Substitutions in a nanobody designed against nematode major sperm protein

The target is major sperm protein from Strongyloidea: MKIIKTGVDPHLFIRRRPIRDVNGETWESALTLQNTCQCGVLFKVKCTSNARIEIDDCADILLPGNEVQVPFRKKSAANGQDQLMVLYCLVGKQWMSEGSSAFRCWERAKKQDVITRRKIINIIEK

The starting nanobody, numbered sequentially along its chain: QVQLVESGGGSVQAGGSLRLSCAASGQTSDIYYFGWFRQAPGKEREGVAALNLKYGTTYYADSVKGRFTVSLDNAKNTVYLQMNSLKPEDTALYYCAALDKRNLRRRNTWENYYWGQGTQVTVSA

This is the structural model for those sequences.
Amino acid sequence: MKIIKTGVDPHLFIRRRPIRDVNGETWESALTLQNTCQCGVLFKVKCTSNARIEIDDCADILLPGNEVQVPFRKKSAANGQDQLMVLYCLVGKQWMSEGSSAFRCWERAKKQDVITRRKIINIIEK
Amino acid sequence: QVQLVESGGGSVQAGGSLRLSCAASGQTSDIYYFGWFRQAPGKEREGVAALNLKYGTTYYADSVKGRFTVSLDNAKNTVYLQMNSLKPEDTALYYCAALDKRNLRRRNTWENYYWGQGTQVTVSA
Repeated sequence: MKIIKTGVDPHLFIRRRPIRDVNGETWESALTLQNTCQCGVLFKVKCTSNARIEIDDCADILLPGNEVQVPFRKKSAANGQDQLMVLYCLVGKQWMSEGSSAFRCWERAKKQDVITRRKIINIIEK
Repeated sequence: QVQLVESGGGSVQAGGSLRLSCAASGQTSDIYYFGWFRQAPGKEREGVAALNLKYGTTYYADSVKGRFTVSLDNAKNTVYLQMNSLKPEDTALYYCAALDKRNLRRRNTWENYYWGQGTQVTVSA
């Protein structure tokens, strides 16, 4: 199984961990997300199939230079193709000073039509 | 609880140096992130430098790379920002921030940030 990130992102550096085979039908891995800009980054990670892919800790706010690992588990797809999508937006001090969870911050971002960015991560089974 | 106290700010001429300190007290054994931020009048608070102790990584804003260095004294629970070749554009109120391991849980990001009171840095031409 290979995790392939496309393109360069000037705000968010994404690394993958080695894929670990659990039992031949289920694999574990993680994305490491690092905020590489001077403002906060509000993110969430989505996937193509909630039935095949389980994502732990799928949303957070990252201070500049901070990192988080987003673990996930995956069952095989019949067509061998699944994707993760990292959605994110840049946030300023007002968002950093509020006691709101990342989930509530995303609800506010939708209401305010904040510019969101996306990065597709392809998962290729062999 | 963690308390952060910045010190070492002041006035300096362009080209000069200052060393900021951020002393952490309280339950400091679980801290995994220290960050330095700055805010000039009328501008958003922005990240300057950071240490992530969990992953062993550092961060510097492009505007300060090569001039500023962040470091940690574990024995004193004190993080430093060495600022060299200072420019008038570096004039700002500088803040320290920290996160402990309890802030690694999702859905609880901003509530667990610890902030200092800030220390002023003024760089004259």

All structures and effects described here come from comparing computed models of the complex, and none has been measured.

The mutant Lys54Glu + Trp110Glu is predicted to impair binding relative to the starting design, which serves as the parent. In the parent, Lys54 of CDR2 has no steady contact with the target, and Trp110 of CDR3 only grazes target Glu98 and Ser100. The mutant cannot be placed reliably on the target. Added negative charge near Glu98 might be unfavorable, but such sparse contacts do not explain the result.

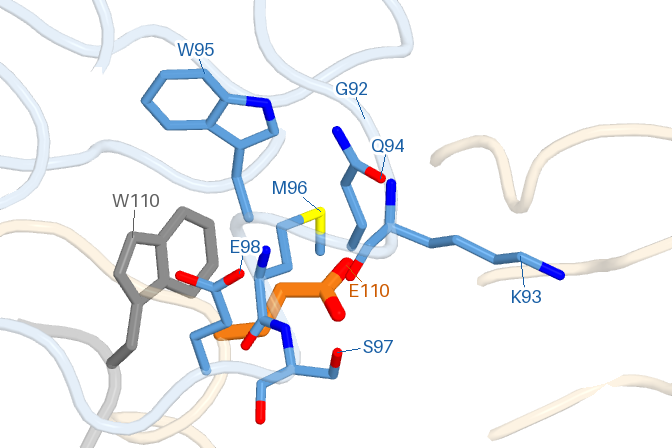
Trp110Glu overlaid on the parent's pose near target Met96, Ser97 and Glu98, with the old side chain gray, the new one orange and target residues blue. Throughout, dashed lines are the polar contacts of just the one model drawn; some don't hold up in repeat predictions, and the text doesn't count them.

Tyr33His + Arg106Phe is expected to be a much weaker binder. Tyr33, in CDR1, lies against target Leu63 and Asn66 and hydrogen-bonds to the backbone of Pro64, while Arg106 of CDR3 rests on target Asp57. Histidine has a shorter reach than tyrosine, and phenylalanine offers an acidic loop no complementary charge. Either change could account for the lack of a dependable model.

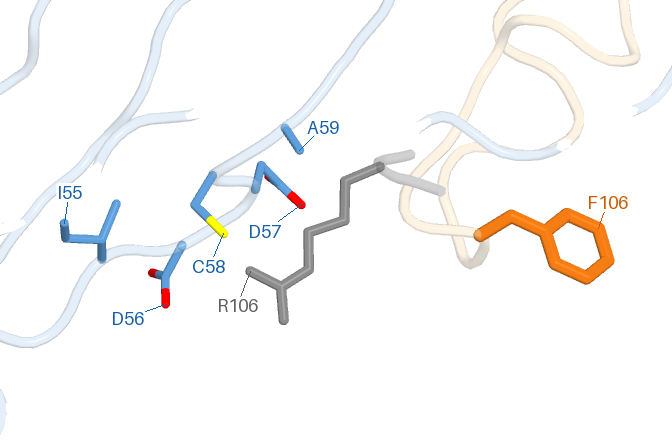
Arg106Phe overlaid on the parent's pose beside target Asp56, Asp57 and Cys58.

Predicted affinity is far lower for Tyr33Gln + Thr57Ile + Glu111Gln, which finds no convincing orientation. Binder Thr57 (CDR2) just brushes target Glu67, and Glu111 (CDR3) is equally marginal at target Gly99 and Ser100. Suspicion therefore falls on position 33, where glutamine can form hydrogen bonds but has no ring to lay against Leu63.

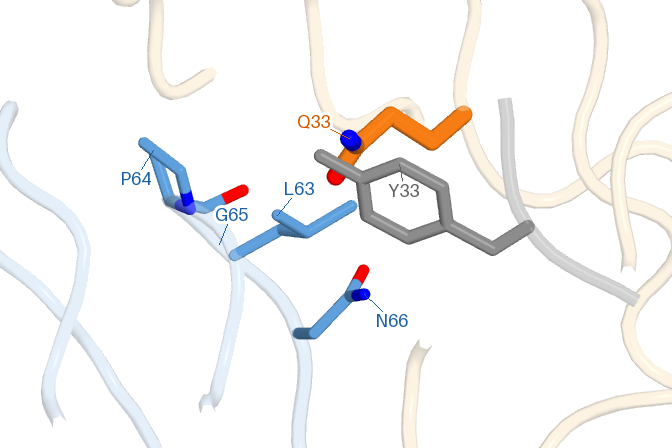
Tyr33Gln beside target Leu63, Pro64 and Asn66.

Tyr59Leu + Trp110Leu underperforms badly in silico. Tyr59 of CDR2 covers target Cys37, Pro64 and Gly65 and hydrogen-bonds to the backbone of Cys37 and Gln38. Leucine preserves hydrophobicity but lacks both the flat ring and the hydroxyl. That loss plausibly matters more than the light contacts of Trp110, although the mutant's structure is too uncertain to tell.

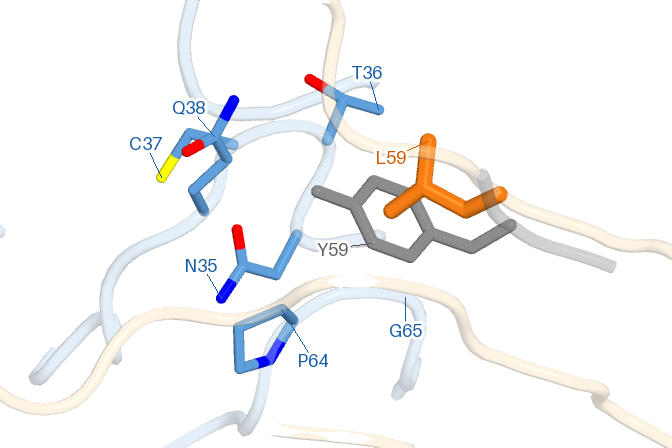
Tyr59Leu near target Cys37, Gln38, Pro64 and Gly65.

Glu111Thr + Tyr113Phe, both in CDR3, is predicted to improve binding. Where Glu111 hardly reached the target, Thr111 hydrogen-bonds to target Asp60, a carboxylate that glutamate would tend to repel. Tyr113 touched target Leu63 and hydrogen-bonded to the backbone of Ile61. Phe113 gives up that bond but nestles among Ile61, Leu63, Met96 and Ser97, a largely nonpolar patch between a strand and a helix. Both substitutions may contribute, and this mutant becomes the parent.

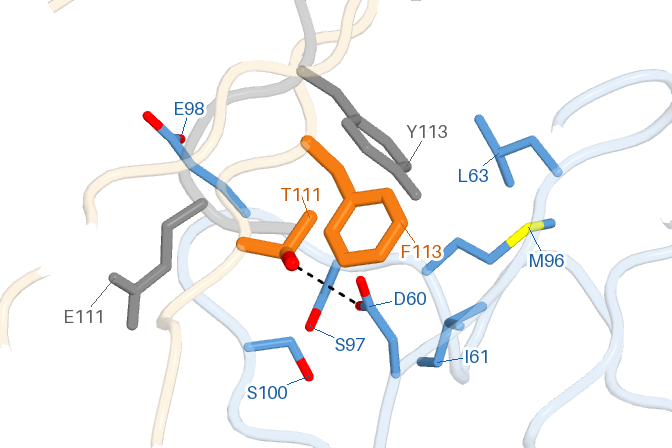
Glu111Thr and Tyr113Phe with target Asp60, Ile61, Leu63, Met96 and Ser97.

The CDR2 pair Asn52Ser + Tyr59Gln is predicted to diminish binding sharply. In the parent, Asn52 hydrogen-bonds to target Asn66, and Tyr59 lies over target Pro64 and Gly65. Serine may be too short to keep the bond, and glutamine is a poor substitute for a ring against proline. No reliable complex emerges, and the parent is kept.

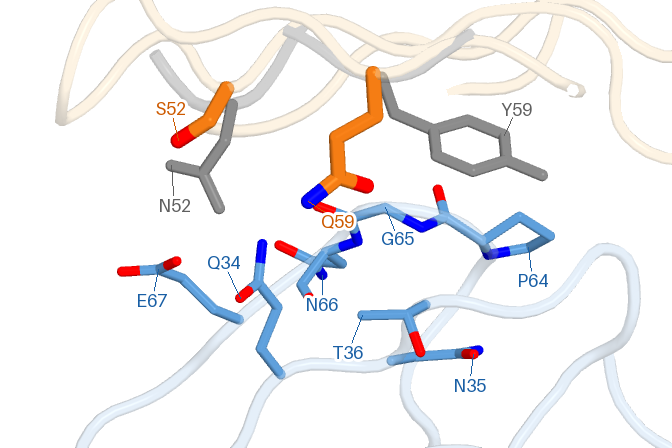
Asn52Ser and Tyr59Gln overlaid on the parent's pose near target Pro64, Gly65 and Asn66.

Tyr59Val + Arg105Lys is likewise expected to be a far weaker binder, with no well-defined binding mode. Arg105 of CDR3 only skims target Asp57, and lysine retains its charge. The likelier cause is valine, which is too small to cover Pro64 and Gly65 as Tyr59 does.

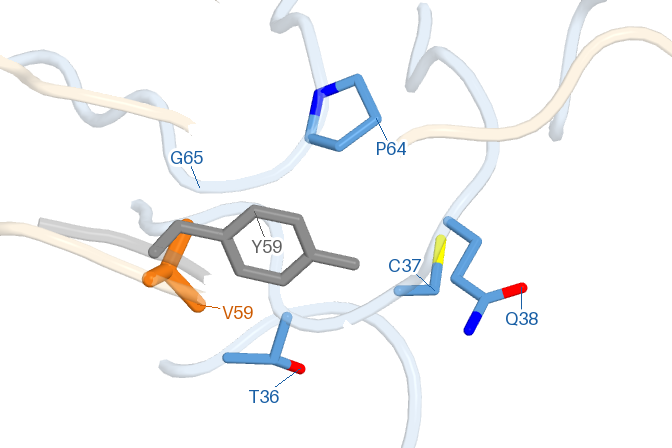
Tyr59Val beside target Cys37, Pro64 and Gly65.

With Arg105Tyr + Phe113Val, predicted affinity is about the same. Tyr105 makes no lasting contact, and Val113 reaches only Leu63 of the patch that phenylalanine occupied. The nanobody shifts, so that Phe37 leaves target Leu63, and Thr109 and Thr111 lose their hydrogen bonds to target Asp57 and Asp60. In exchange, Tyr59 gains contact with target Thr36 and Cys37 and a hydrogen bond to the backbone of Gln38. Gains and losses appear to cancel, and the parent is retained.

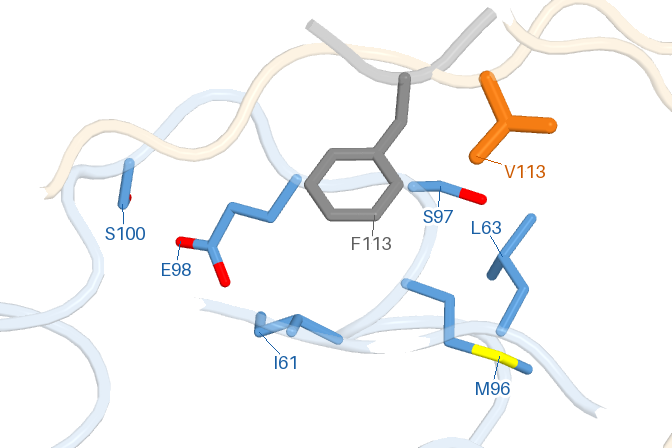
Phe113Val with target Ile61, Leu63, Met96 and Ser97.

The CDR3 mutant Leu99Val + Asn112His + Phe113Asp is predicted to impair binding severely. Leu99 and Phe113 both touch target Leu63 in the parent, whereas Asn112 merely grazes target Gly99. The mutant gives no trustworthy structure, but aspartate is the obvious suspect, since burying a charge among Ile61, Leu63 and Met96 would be costly.

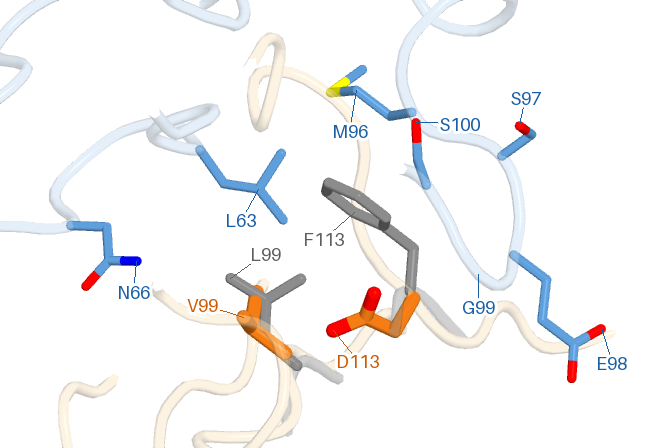
Leu99Val and Phe113Asp overlaid on the parent's pose near target Leu63, Met96 and Ser97.

Leu99Phe + Phe113Leu, which swaps two hydrophobic side chains around target Leu63, underperforms by a wide margin in silico and has no settled orientation. A smaller residue at 113 is probably not the whole explanation, because valine was tolerated there. A bulky ring at 99 may instead crowd the space beside Leu63.

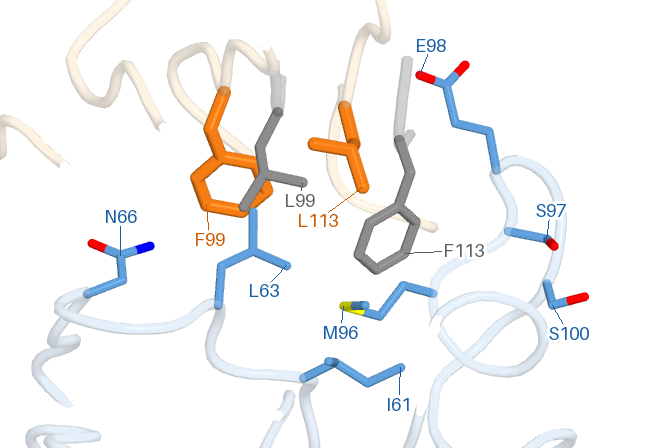
Leu99Phe and Phe113Leu around target Ile61, Leu63 and Met96.

Arg105Leu + Arg106Gly + Thr111Ser is predicted to boost binding. Neither Leu105 nor Gly106 holds a steady contact, so the salt bridges that Arg106 makes with target Glu54 and Asp56 in the parent are lost. Their neighbors engage instead: Arg107 settles against Asp56 and forms a backbone-to-backbone hydrogen bond with target Asp57, and Asn108 also bonds to the Asp57 backbone. Ser111 keeps the side-chain hydrogen bond to Asp60 and adds one from its own backbone. Glycine may give CDR3 the freedom to fit more closely, though no substitution is tested alone. All three pass into the new parent.

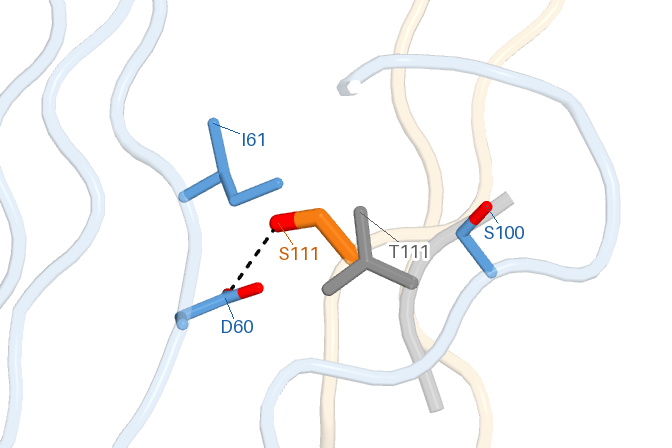
Thr111Ser beside target Asp60, Ile61 and Ser100.

Predicted affinity is much lower for Ala97Trp + Trp110Met, and the complex becomes uncertain. Ala97, at the base of CDR3, sits just within reach of target Leu63, where there may be no room for tryptophan. Trp110 by now lies against target Ala59, Ser101, Ala102 and Phe103, and methionine may cover that surface less well.

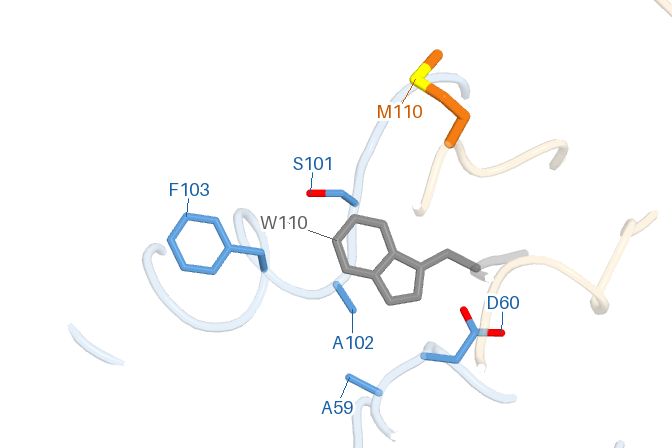
Trp110Met overlaid on the parent's pose near target Ala59, Ser101, Ala102 and Phe103.

Tyr33Thr + Asn108Met is expected to be a much weaker binder. Threonine is too short to reproduce the contacts of Tyr33 with target Leu63, Pro64 and Asn66. In CDR3, Asn108 rests on target Asp57 and hydrogen-bonds to the backbone of Asp57 and Cys58, which a methionine side chain is ill-equipped to do. Either loss could explain why no credible complex is found.

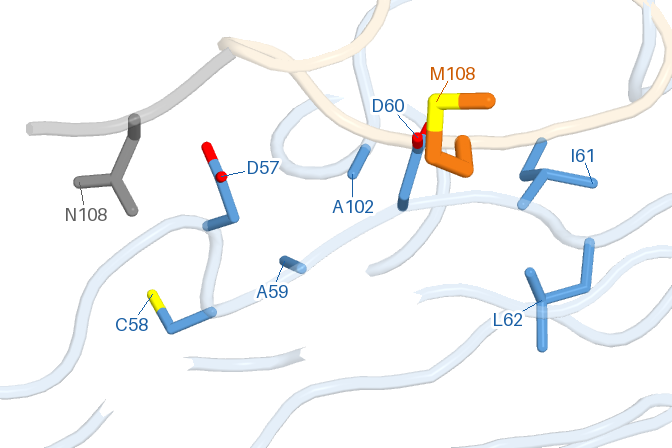
Asn108Met overlaid on the parent's pose beside target Asp57, Cys58 and Ala59.

Tyr33Phe + Ala97Asp is predicted to diminish binding greatly, again without a reliable structure. Phenylalanine keeps the ring but lacks the hydroxyl that bonds to the backbone of target Pro64. Aspartate, meanwhile, brings a charge close to nonpolar target Leu63, so the result does not establish that the hydroxyl is essential.

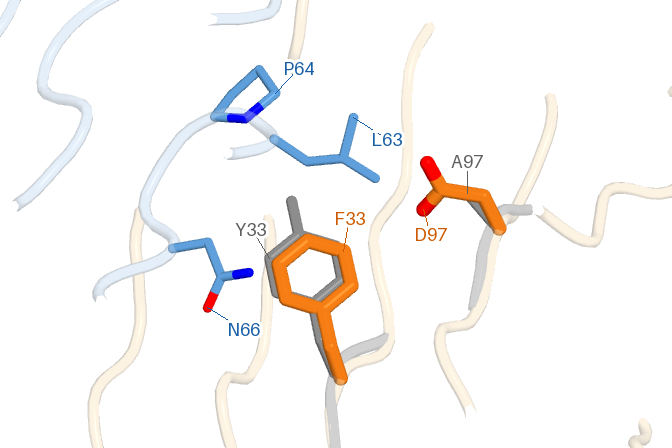
Tyr33Phe and Ala97Asp overlaid on the parent's pose near target Leu63, Pro64 and Asn66.

In silico, the CDR3 mutant Ser111Asn + Tyr114Leu underperforms markedly. Asn111 loses both hydrogen bonds that serine made to target Asp60, and Leu114 loses the faint contact of tyrosine with target Glu98. The nanobody also moves, breaking the bond from Asn52 to the backbone of target Glu67 and the salt bridge from Arg107 to target Glu54. A small hydroxyl side chain seems to fit beside Asp60 better than an amide does.

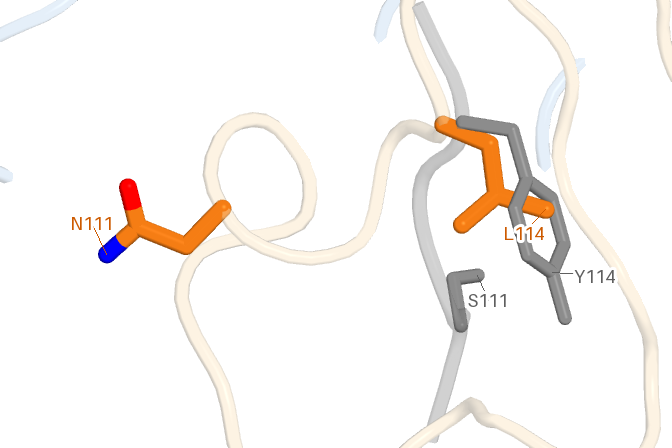
Ser111Asn and Tyr114Leu, with the parent overlaid on the mutant's pose and no target residue near enough to draw.

Leu99Ser + Trp110Glu outperforms the parent in silico. Ser99 gives up the contact with target Leu63. Glu110 no longer reaches target Ala59 or Phe103, but it stays against Ser101 and Ala102 and hydrogen-bonds to Ser101 and the Ala102 backbone. Ala102 begins a helix, where exposed backbone NH groups commonly favor a carboxylate. Elsewhere, Tyr32 gains contact with target Asn66 and Phe113 with target Ser100, while Arg107 packs less closely with Glu54. Trp110Glu was also part of an unfavorable mutant of the starting design, so its effect probably depends on the accompanying substitution or on where CDR3 sits. This mutant becomes the parent.

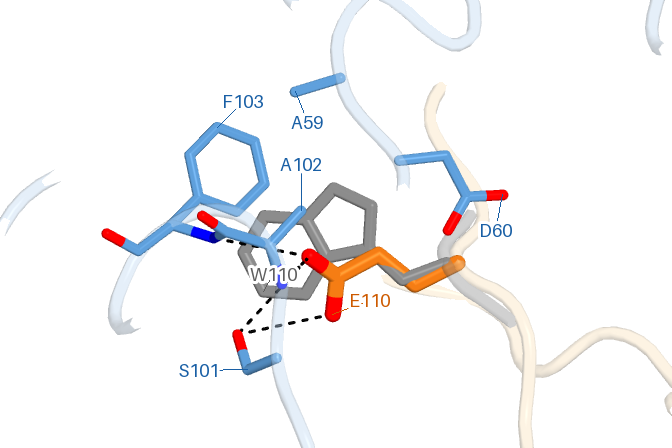
Trp110Glu with target Ser101, Ala102 and Phe103.

Tyr59Gln + Arg107Lys is predicted to impair binding heavily and yields no dependable model. Tyr59 covers target Pro64 and Gly65 and bonds to the Cys37 backbone. Arg107 forms salt bridges with target Glu54 and Asp56, despite the like charge of target Arg73 nearby. Lysine may bridge two carboxylates less well, but every mutant lacking Tyr59 has fared poorly, so the blame cannot be assigned to it.

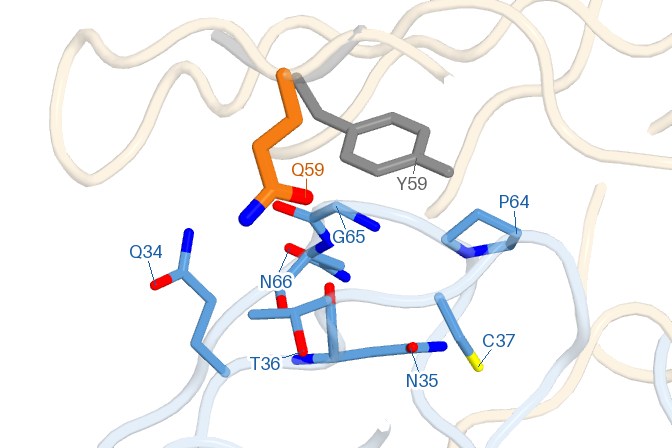
Tyr59Gln overlaid on the parent's pose near target Cys37, Pro64 and Gly65.

The best design is thus the starting nanobody with Leu99Ser + Arg105Leu + Arg106Gly + Trp110Glu + Glu111Ser + Tyr113Phe. Its interface is modeled with confidence, and it is expected to be a much stronger binder than the start.

Its sequence is: QVQLVESGGGSVQAGGSLRLSCAASGQTSDIYYFGWFRQAPGKEREGVAALNLKYGTTYYADSVKGRFTVSLDNAKNTVYLQMNSLKPEDTALYYCAASDKRNLLGRNTESNFYWGQGTQVTVSA

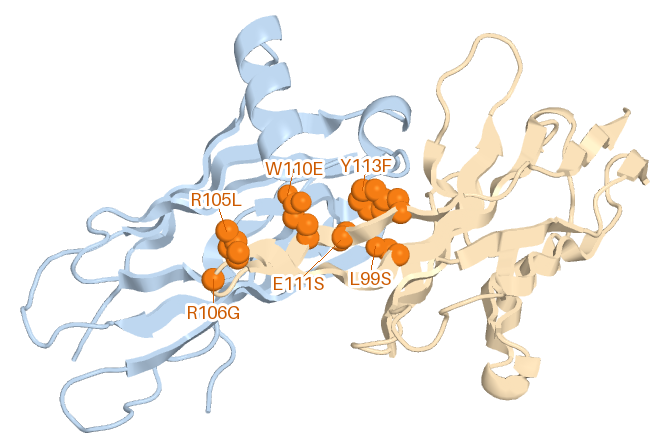
The final complex, with the target pale blue, the nanobody pale orange and the substituted side chains as orange spheres.

Against this target, the predictions favor keeping tyrosines at binder positions 33 and 59, where they cover the stretch from target Leu63 to Asn66 and bond to exposed backbone. Every replacement of either scores poorly in the models, though always alongside other substitutions. Binder Asn52 adds hydrogen bonds at target Asn66 and Glu67, and framework Glu46 and Gly47 hold target Gln38 in both the starting and final models.

In CDR3, the predictions favor arginine at 107 facing target Glu54 and Asp56, asparagine at 108 for the backbone of Asp57 and Cys58, and serine or threonine at 111 for Asp60. Position 113 suits a nonpolar side chain, with phenylalanine covering Ile61, Leu63 and Met96. In the remodeled loop, which carries Gly106 and Ser99, glutamate at 110 suits target Ser101 and Ala102. The models argue against charge near Leu63, extra bulk at binder positions 97 and 99, and an amide in place of the hydroxyl at 111.